# Designing a minibinder for a thiamine pyrophosphate-binding protein

The target is a thiamine pyrophosphate-binding protein from Chloroflexota, or possibly one domain of it. Its site is mostly helical, with a short strand and nearby loops, and faces the strands of an 89-residue minibinder.

Target sequence: MINSYDAIEAISEVRGNAIVVSIMTPNRYFEKLSKNKDLDLPVFGAMGKASNIALGISIARPDKKVFVLDGDGSLLMNAGSLVTVATQKPKNFFHFVFNDGVYTTTGGQPIPGSQIIDFTGLAESCGYAKSFQFEDIEDFITKLPLIIDMEGPIFVNLKVFNDSRDPGMYMRDISEIMKNLRLFLFEN

Starting binder: GIIVYFDDNTFVLILDSKKGNLYILFYDNIQGELVLFYASDDDPEFSFSEIPFDDDDLEEAVRRFADEFLDEEDREEVLRALEEYLRRR

In silico complex, binder last:
């Protein structure tokens, strides 16, 4: 299994000027590890909706890559969103799911079925262009630059665990994030 | 300012209002509804709502969004953008 911290660090290294939409546990790690915070959109309280927000952004700015750092529980609450995304065929859309089998943000309750579901098979059957699964961090780091150069929508299932480097609570001012996002969305 | 994108299968509207509200309105064609995300400079918690609409009438759903969530100035900006969209299709 991949340490979530290491996977998010790897994503941060390759993101460049991509817009990153994050939710749940990835959100807290990415606050600490992001190298371009002006293009980050952390989603709070809208569980299951991160991919819908990211899809809207990817349609509005097809010239920018959009990464979604999603939780497995969040995805399962709105699995129909996979079809919504696939139907729009957003070439710039890269969907990373952190599959740890628990709701870490809400106290670590087990997610029913999260360890049984073939997430990559589900995404492909819904119409994603390609899907990938990783359980080894070195394999993920090696392949990640190639994956983000593909035409989306791309789905990446990451079999992850969290360790003692838990970053704690999210601390960034959401209003500052929204101001920066406005500048990005409305400037060329 | 306002961004509007549409084609046969999708509609996205992003409104940055002069009063400091940001709206992201997205048509979920699987659920048959508009999904709204919004925040303001005065209350930056990101909120969402689902706006139902009847019988394939995206125009009516956008008008209901404007009537329910926007003051008059923002409403007029959205309605102008919607009229432009309808003229082009």
């Amino acid at each position: 299994m991949i340490n979530s911290y290491d996977a998010i660090e790897a994503i941060s290294e390759v993101r460049g000027n991509a817009i990153v939409v994050s939710i749940m546990t990835p959100n807290r790690y990415f606050e600490k590890l992001s190298k371009n915070k002006d293009l980050d959109l952390p989603v709070f309280g809208a569980m299951g909706k991160a991919s819908n927000i990211a899809l809207g952004i990817s349609i509005a700015r097809p010239d920018k890559k959009v990464f979604v750092l999603d939780g497995d529980g969040s995805l399962l609450m709105n699995a129909g969103s996979l079809v919504t995304v696939a139907t729009q065929k957003p070439k710039n859309f890269f969907h990373f799911v952190f599959n740890d089998g628990v709701y870490t943000t809400t106290g670590g309750q087990p997610i029913p079925g999260s360890q049984i579901i073939d997430f990559t098979g589900l995404a492909e059957s819904c119409g994603y262009a390609k899907s990938f699964q990783f359980e080894d961090i070195e394999d993920f780091i090696t392949k990640l630059p190639l994956i983000i150069d593909m035409e989306g929508p791309i789905f990446v299932n990451l079999k992850v665990f969290n360790d003692s480097r838990d970053p704690g609570m999210y601390m960034r001012d959401i209003s500052e994030i929204m101001k920066n996002l406005r500048l990005f969305l409305f400037e060329n | 300012g306002i961004i509007v994108y549409f084609d046969d299968n999708t509609f996205v509207l992003i409104l940055d209002s002069k009063k400091g509200n940001l709206y992201i309105l997205f048509y979920d064609n699987i659920q048959g509804e508009l999904v709204l995300f919004y925040a303001s400079d005065d209350d930056p918690e990101f909120s969402f709502s689902e706006i139902p609409f009847d019988d394939d009438d995206l125009e009516e759903a956008v008008r209901r969004f404007a009537d329910e969530f926007l003051d008059e100035e923002d409403r007029e900006e959205v309605l102008r953008a919607l009229e432009e969209y309808l003229r082009r299709r």

The site includes the target's helical stretches from Lys49 to Ala60, Gly80 to Gln88 and Ile174 to Phe186. Every mutation is in the binder, and each variant is built on and compared with the incumbent, the best design so far. All structures and binding changes come from a computational model that evaluates predicted interfaces; none is measured.

## 1. Leu22Tyr/Phe37Asp

Is Leu22Tyr/Phe37Asp worth making? Probably not: binding is predicted to fall sharply, and the starting design stays.

In that design, binder Leu22 rests against target Met178 and Arg182, and binder Phe37 against target Lys49 and Ile53. The variant cannot be placed reliably. Tyrosine may crowd the first patch, or aspartate may bury a charge in the second, but the pair does not separate these effects.

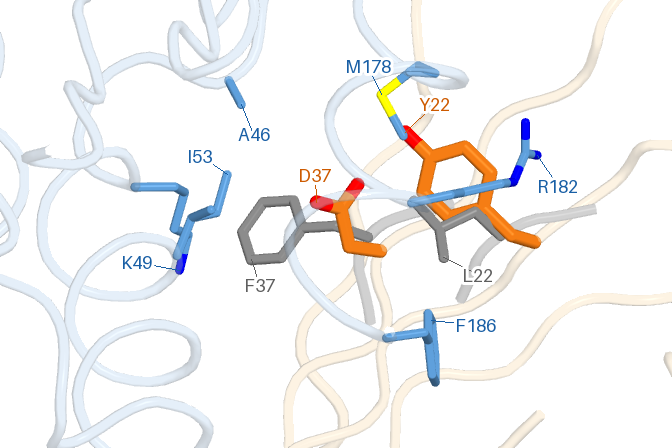
Leu22Tyr/Phe37Asp laid onto the earlier pose, with old side chains gray, new ones orange, and target residues including Lys49, Ile53, Met178 and Arg182 blue. These views use one predicted model apiece and draw its polar contacts as dashes; the text goes by what most predictions agree on, which may be fewer bonds.

## 2. Ile30Val/Phe37His

What does Ile30Val/Phe37His do to the predicted strength of the complex? Nothing notable, so it is not kept.

Shortening binder Ile30 loses its contacts with target Val83 and Thr84. Binder His37 still meets target Ile53 and trades Lys49 for Leu41, Val43 and Met178. A more polar ring seems tolerable here, although gains and losses could be cancelling.

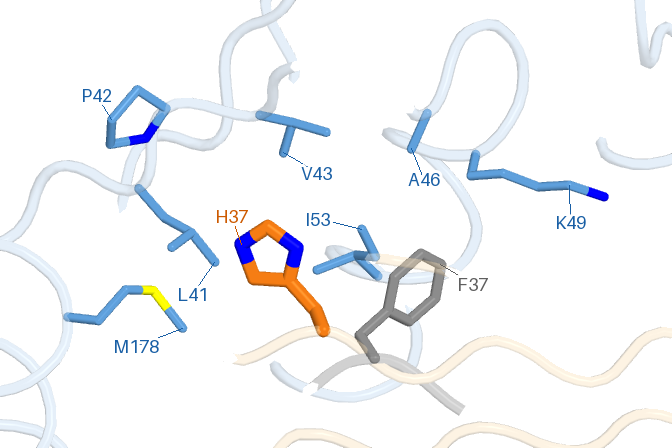
Phe37His among target residues including Leu41, Val43, Lys49, Ile53 and Met178.

## 3. Ile24Val

Does Ile24Val tighten or loosen the modelled complex? It loosens it, and Ile24 stays.

Binder Ile24 has no consistent target partner in the incumbent, and the variant has no dependable pose, so contacts do not explain the loss.

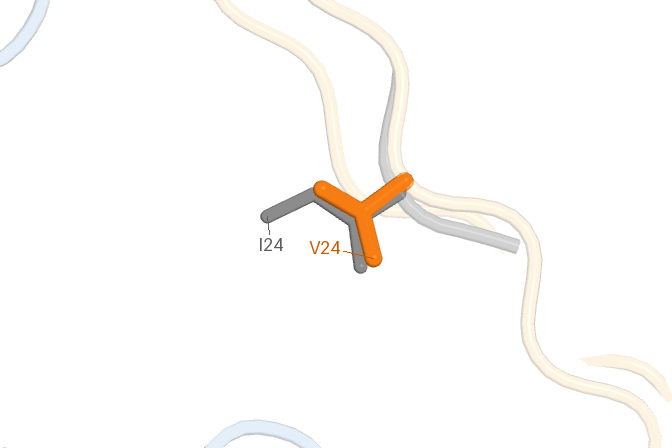
Ile24Val, with no target residue close enough to draw.

## 4. Gly1Trp/Phe26Gln

If we make Gly1Trp/Phe26Gln, do we lose predicted affinity? Yes, it falls, and both mutations are dropped.

Binder Gly1 only grazes target Phe186, whereas binder Phe26 lies against target Asn52, Leu55 and Thr84. How the variant docks is uncertain. Losing the ring at 26 could cost packing, but the bulky new terminus may also contribute.

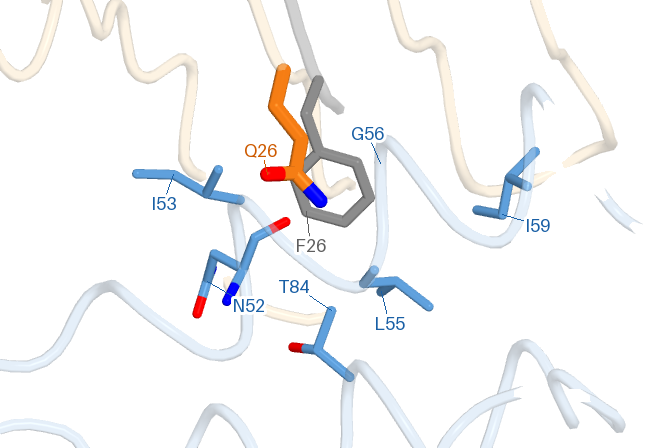
Phe26Gln beside target residues including Asn52, Leu55 and Thr84.

## 5. Thr10Ile

Is Thr10Ile predicted to bind better than, worse than or the same as the incumbent? Better, and it becomes the new incumbent.

Thr10, on the binder's second strand, touches target Ile59 and hydrogen-bonds to Gln88. Isoleucine keeps only packing against Gln88. Elsewhere, binder Phe26 reaches target Gly56, binder Val35 meets target Lys49, and binder Gln31 hydrogen-bonds to target Asn78, while contact with target Val83 and a salt bridge to Arg182 disappear. The hydroxyl appears dispensable, and a nonpolar side chain may seat the sheet better.

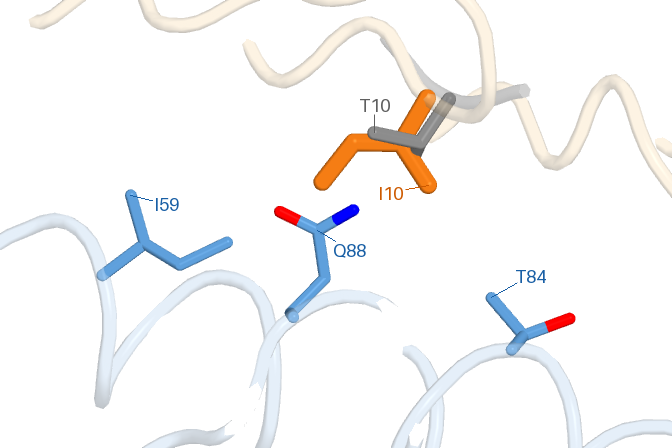
Thr10Ile near target Ile59, Thr84 and Gln88, with the old binder laid onto the new pose.

## 6. Leu15Tyr/Phe26Ser

Would Leu15Tyr/Phe26Ser be worthwhile? Probably not: a large drop in binding is predicted, and the incumbent stands.

Binder Phe26 covers target Asn52, Leu55, Gly56 and Thr84, while binder Leu15 just brushes target Phe186. Neither replacement holds a lasting contact, and binder Asp7 loses its hydrogen bond to target Gln88. The missing ring is the likelier cause, though it is not isolated here.

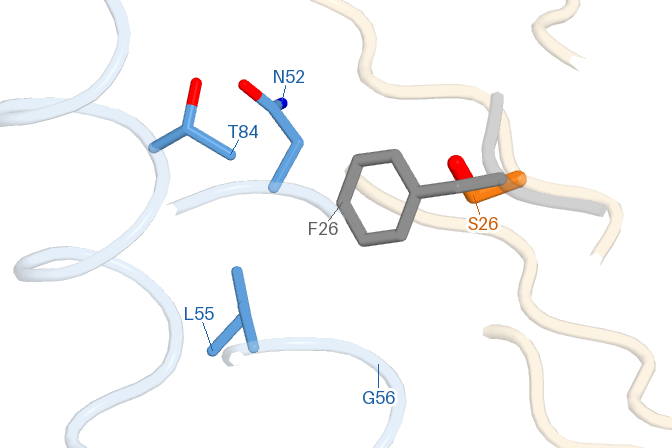
Phe26Ser with target Asn52, Leu55, Gly56 and Thr84.

## 7. Ser17Thr

How does Ser17Thr affect the strength of the modelled complex? It weakens it, so Ser17 remains.

Neither side chain engages the target steadily from this second-strand position. Elsewhere, the contact with target Val83 and the salt bridge to Arg182 return, but binder Val12 leaves target Gly56 and binder Phe37 leaves target Val43. The added methyl may shift the sheet; the contacts offer no clear explanation.

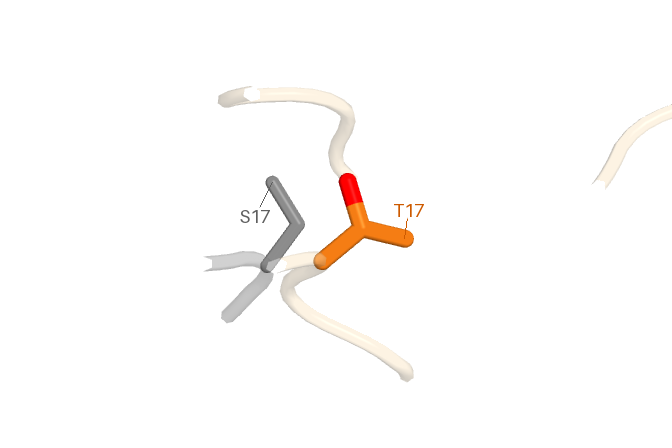
Ser17Thr, with no target residue near enough to show.

## 8. Phe46Leu

In the model, does Phe46Leu tighten or loosen the complex? Neither, and the incumbent is retained.

Phe46, on the binder's fifth strand, contacts target Leu41, Ile174 and Met178. Leucine reaches only Leu41, while binder Ile30 regains target Val83. The aromatic ring does not seem essential here.

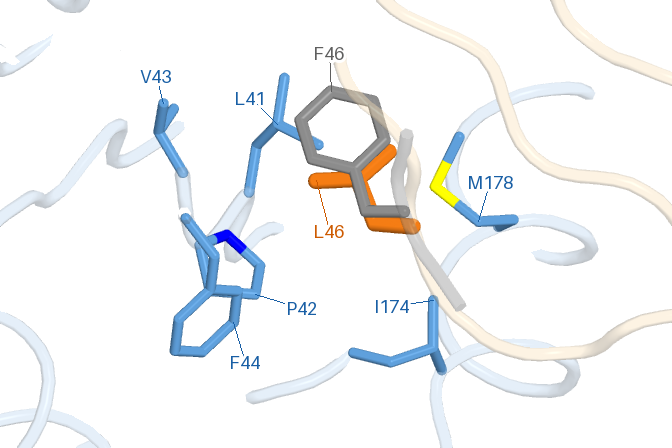
Phe46Leu among target residues including Leu41, Ile174 and Met178.

## 9. Pro44Glu/Phe46Val

Does Pro44Glu/Phe46Val cost any computed affinity? No, it stays about level, and the variant is not adopted.

Binder Pro44 makes a backbone hydrogen bond with target Ser175, whereas glutamate finds no regular partner. Binder Val46 keeps target Ile174 and Met178 and exchanges Leu41 for Ser175. This again suggests that position 46 accepts smaller hydrophobic residues.

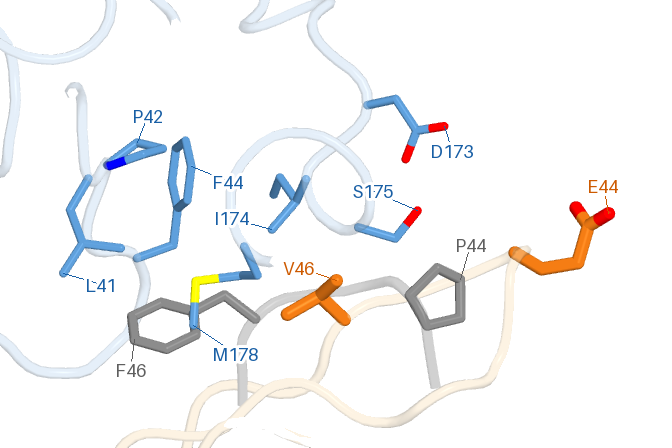
Pro44Glu/Phe46Val near target residues including Leu41, Ile174, Ser175 and Met178.

## 10. Ile3Gly/Gln31Glu

Is Ile3Gly/Gln31Glu better, worse or the same for predicted binding? Far worse, and it is discarded.

Binder Ile3 sits against target Ala60 and Phe186, and binder Gln31 hydrogen-bonds to target Asn78 while touching Gly80. The variant yields no trustworthy placement. Glycine removes a hydrophobic side chain and tends to destabilize strands, while glutamate replaces a hydrogen-bond donor with a charge. Either could be responsible.

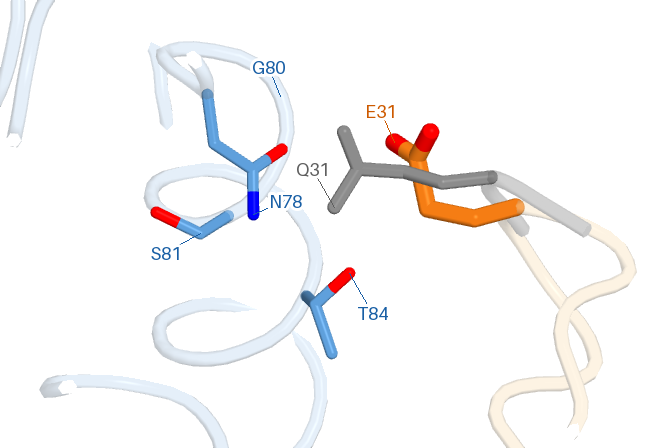
Gln31Glu with target Asn78, Gly80, Ser81 and Thr84.

## 11. Phe26Lys

Is Phe26Lys worth adopting? Probably not: binding is expected to fall steeply, so Phe26 stays.

This time the third-strand ring over target Asn52, Leu55, Gly56 and Thr84 is replaced alone, and no reliable docking remains. A flexible, charged chain is probably a poor substitute for a flat nonpolar face on this uncharged patch. The losses in the glutamine and serine variants also fit a need for that face.

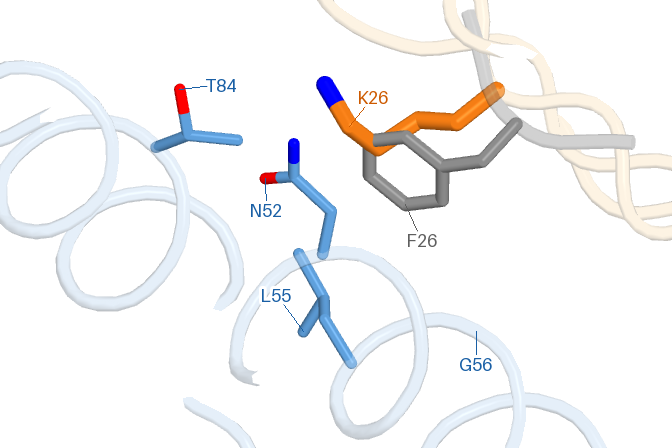
Phe26Lys with target Asn52, Leu55, Gly56 and Thr84.

## 12. Leu22Asp

What does Leu22Asp do to the computed strength of the complex? It weakens it greatly and is not carried forward.

Leu22, on the binder's third strand, nestles against target Met178, Leu181 and Arg182. Aspartate gains a salt bridge to Arg182 but loses Leu181, and the backbone of binder Gly20 stops hydrogen-bonding to that arginine. The ion pair apparently cannot repay the cost of placing a charge among hydrophobic side chains.

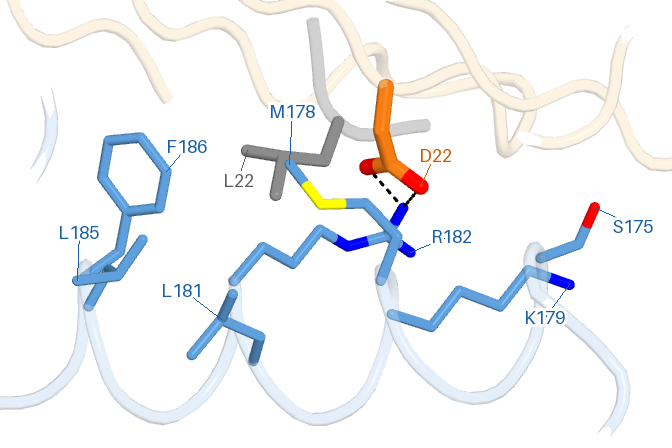
Leu22Asp among target residues including Met178, Leu181 and Arg182.

## 13. Gly1Ile

Does Gly1Ile make the predicted complex tighter or looser? Looser, so Gly1 is kept.

Isoleucine at the binder's N-terminus turns a glancing contact with target Phe186 into full packing, and binder Leu22 reaches that ring too. These added contacts do not account for the decline.

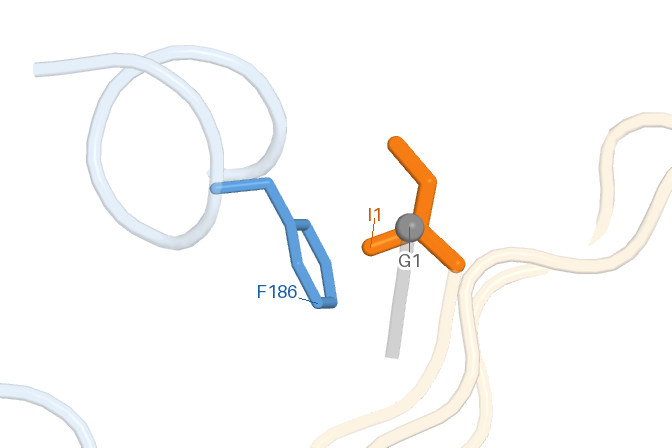
Gly1Ile beside target Phe186.

## 14. Ile14Leu

If we make Ile14Leu, do we lose modelled affinity? No, we gain it, and Leu14 joins Ile10 in the incumbent.

Before this mutation, Ile14 on the binder's second strand touches only target Phe186. Leucine keeps that contact and also reaches target Ala60, as Ile14 does in the starting design. The two residues are isomers, so the benefit probably comes from shape: leucine branches farther from the backbone.

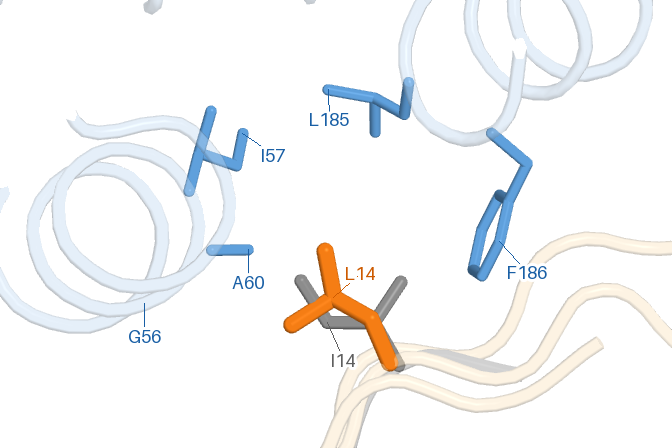
Ile14Leu among target residues including Ala60 and Phe186.

## 15. Ser40Lys

Is Ser40Lys expected to bind better, worse or the same? About the same, so the incumbent holds.

Ser40, in a binder loop, merely skims target Ser175, and lysine makes no persistent contact, probably remaining in solvent. New contacts from binder Asn9 to target Thr87 and binder Ala39 to target Ser175 bring no evident benefit.

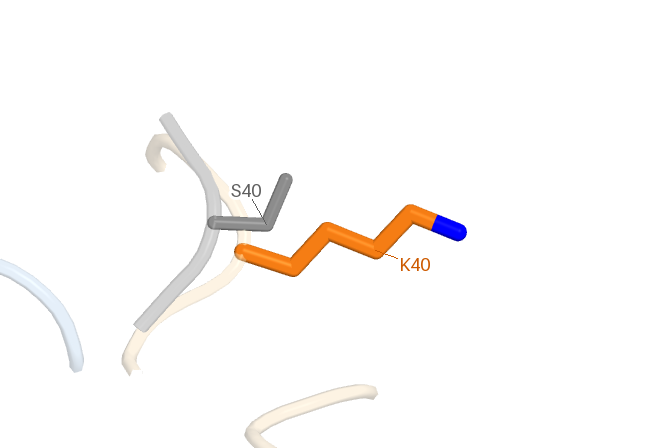
Ser40Lys, with no target residue close enough to appear.

## 16. Glu45Gln

Is Glu45Gln worth making? Not for binding: no real change is expected, and Glu45 stays.

At this fifth-strand position, both residues make only marginal contact with target Phe44 and Ile174, so the charge seems to matter little. Binder Asn9 again picks up target Thr87.

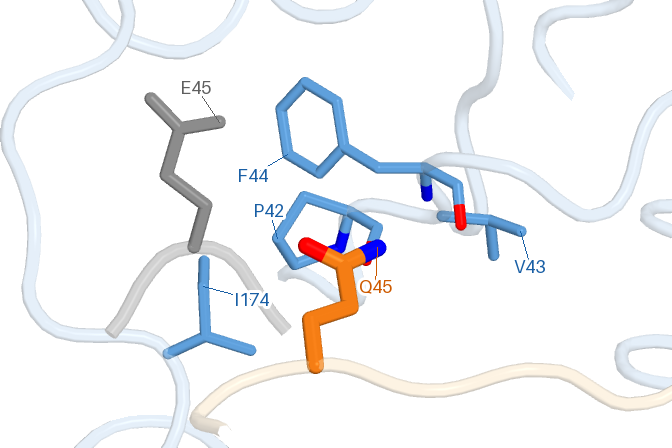
Glu45Gln near target Pro42, Val43, Phe44 and Ile174, with the old binder laid onto the new pose.

## 17. Ile10Val/Asp43Gly

What does Ile10Val/Asp43Gly do to the predicted strength of the complex? It strengthens it, and both mutations are kept.

Binder Val10 lies against target Gln88 as isoleucine does, and binder loop position 43 has no stable contact before or after. Binder Asn9, Pro44 and Phe46 gain contacts with target Thr87, Ile174 and Gly45, respectively, while binder Phe37 loses target Val43 and binder Ala39 loses target Ile174. Glycine may let the fifth strand resettle, but neither mutation can be credited alone.

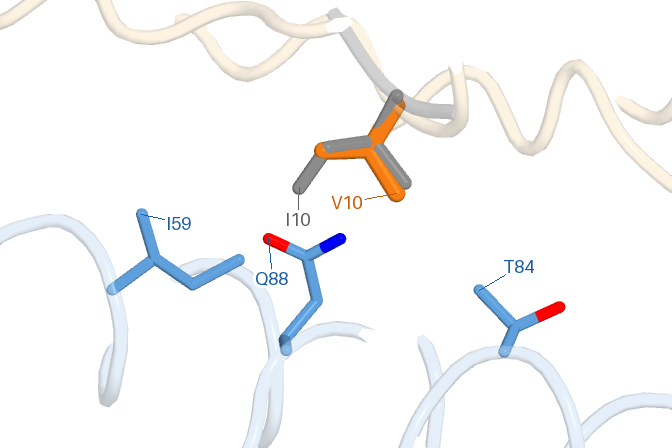
Ile10Val with target Ile59, Thr84 and Gln88.

## What this target wants from a binder

The best design overall carries Thr10Val/Ile14Leu/Asp43Gly. It is predicted to bind far better than the start, with a confidently modelled interface.

Final binder: GIIVYFDDNVFVLLLDSKKGNLYILFYDNIQGELVLFYASDDGPEFSFSEIPFDDDDLEEAVRRFADEFLDEEDREEVLRALEEYLRRR

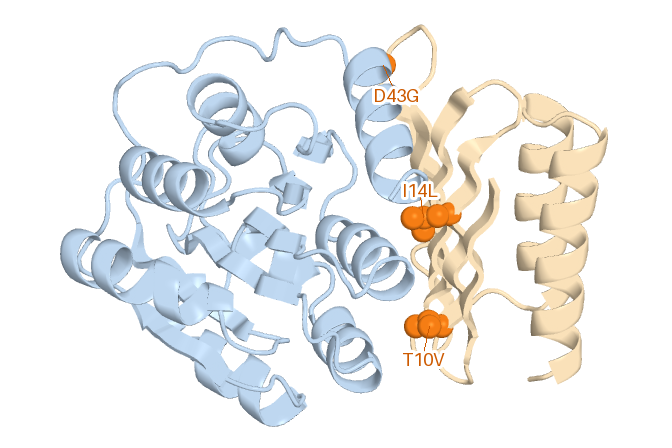
The final complex, with the target pale blue, the binder pale orange and side chains that differ from the start as orange spheres.

The predictions favor a hydrophobic sheet face laid across the target's helices. On the binder, that means the ring of Phe26 over target Leu55 and Gly56, Leu22 against target Met178 and Leu181, and Leu14 against target Ala60 and Phe186. Binder position 24, which meets target Ile57 in the final complex, does better with isoleucine than valine, and position 10 suits a branched nonpolar residue beside target Gln88. Keeping binder Ile3 and a ring at 37 looks prudent, though the evidence comes from paired mutations.

Polar contacts surround this face, pairing binder Asp7, Asp16, Asp28, Gln31 and Glu33 with target Gln88, Arg182, Thr84, Asn78 and Lys49, respectively; none is tested alone. Binder positions 40, 44, 45 and 46 tolerate the replacements tried.

The predictions disfavor polar or charged replacements for binder Phe26, aspartate at 22 even with a salt bridge, bulk at position 1 and threonine at 17. They reward nonpolar side chains that fit the site more consistently than they reward extra contacts.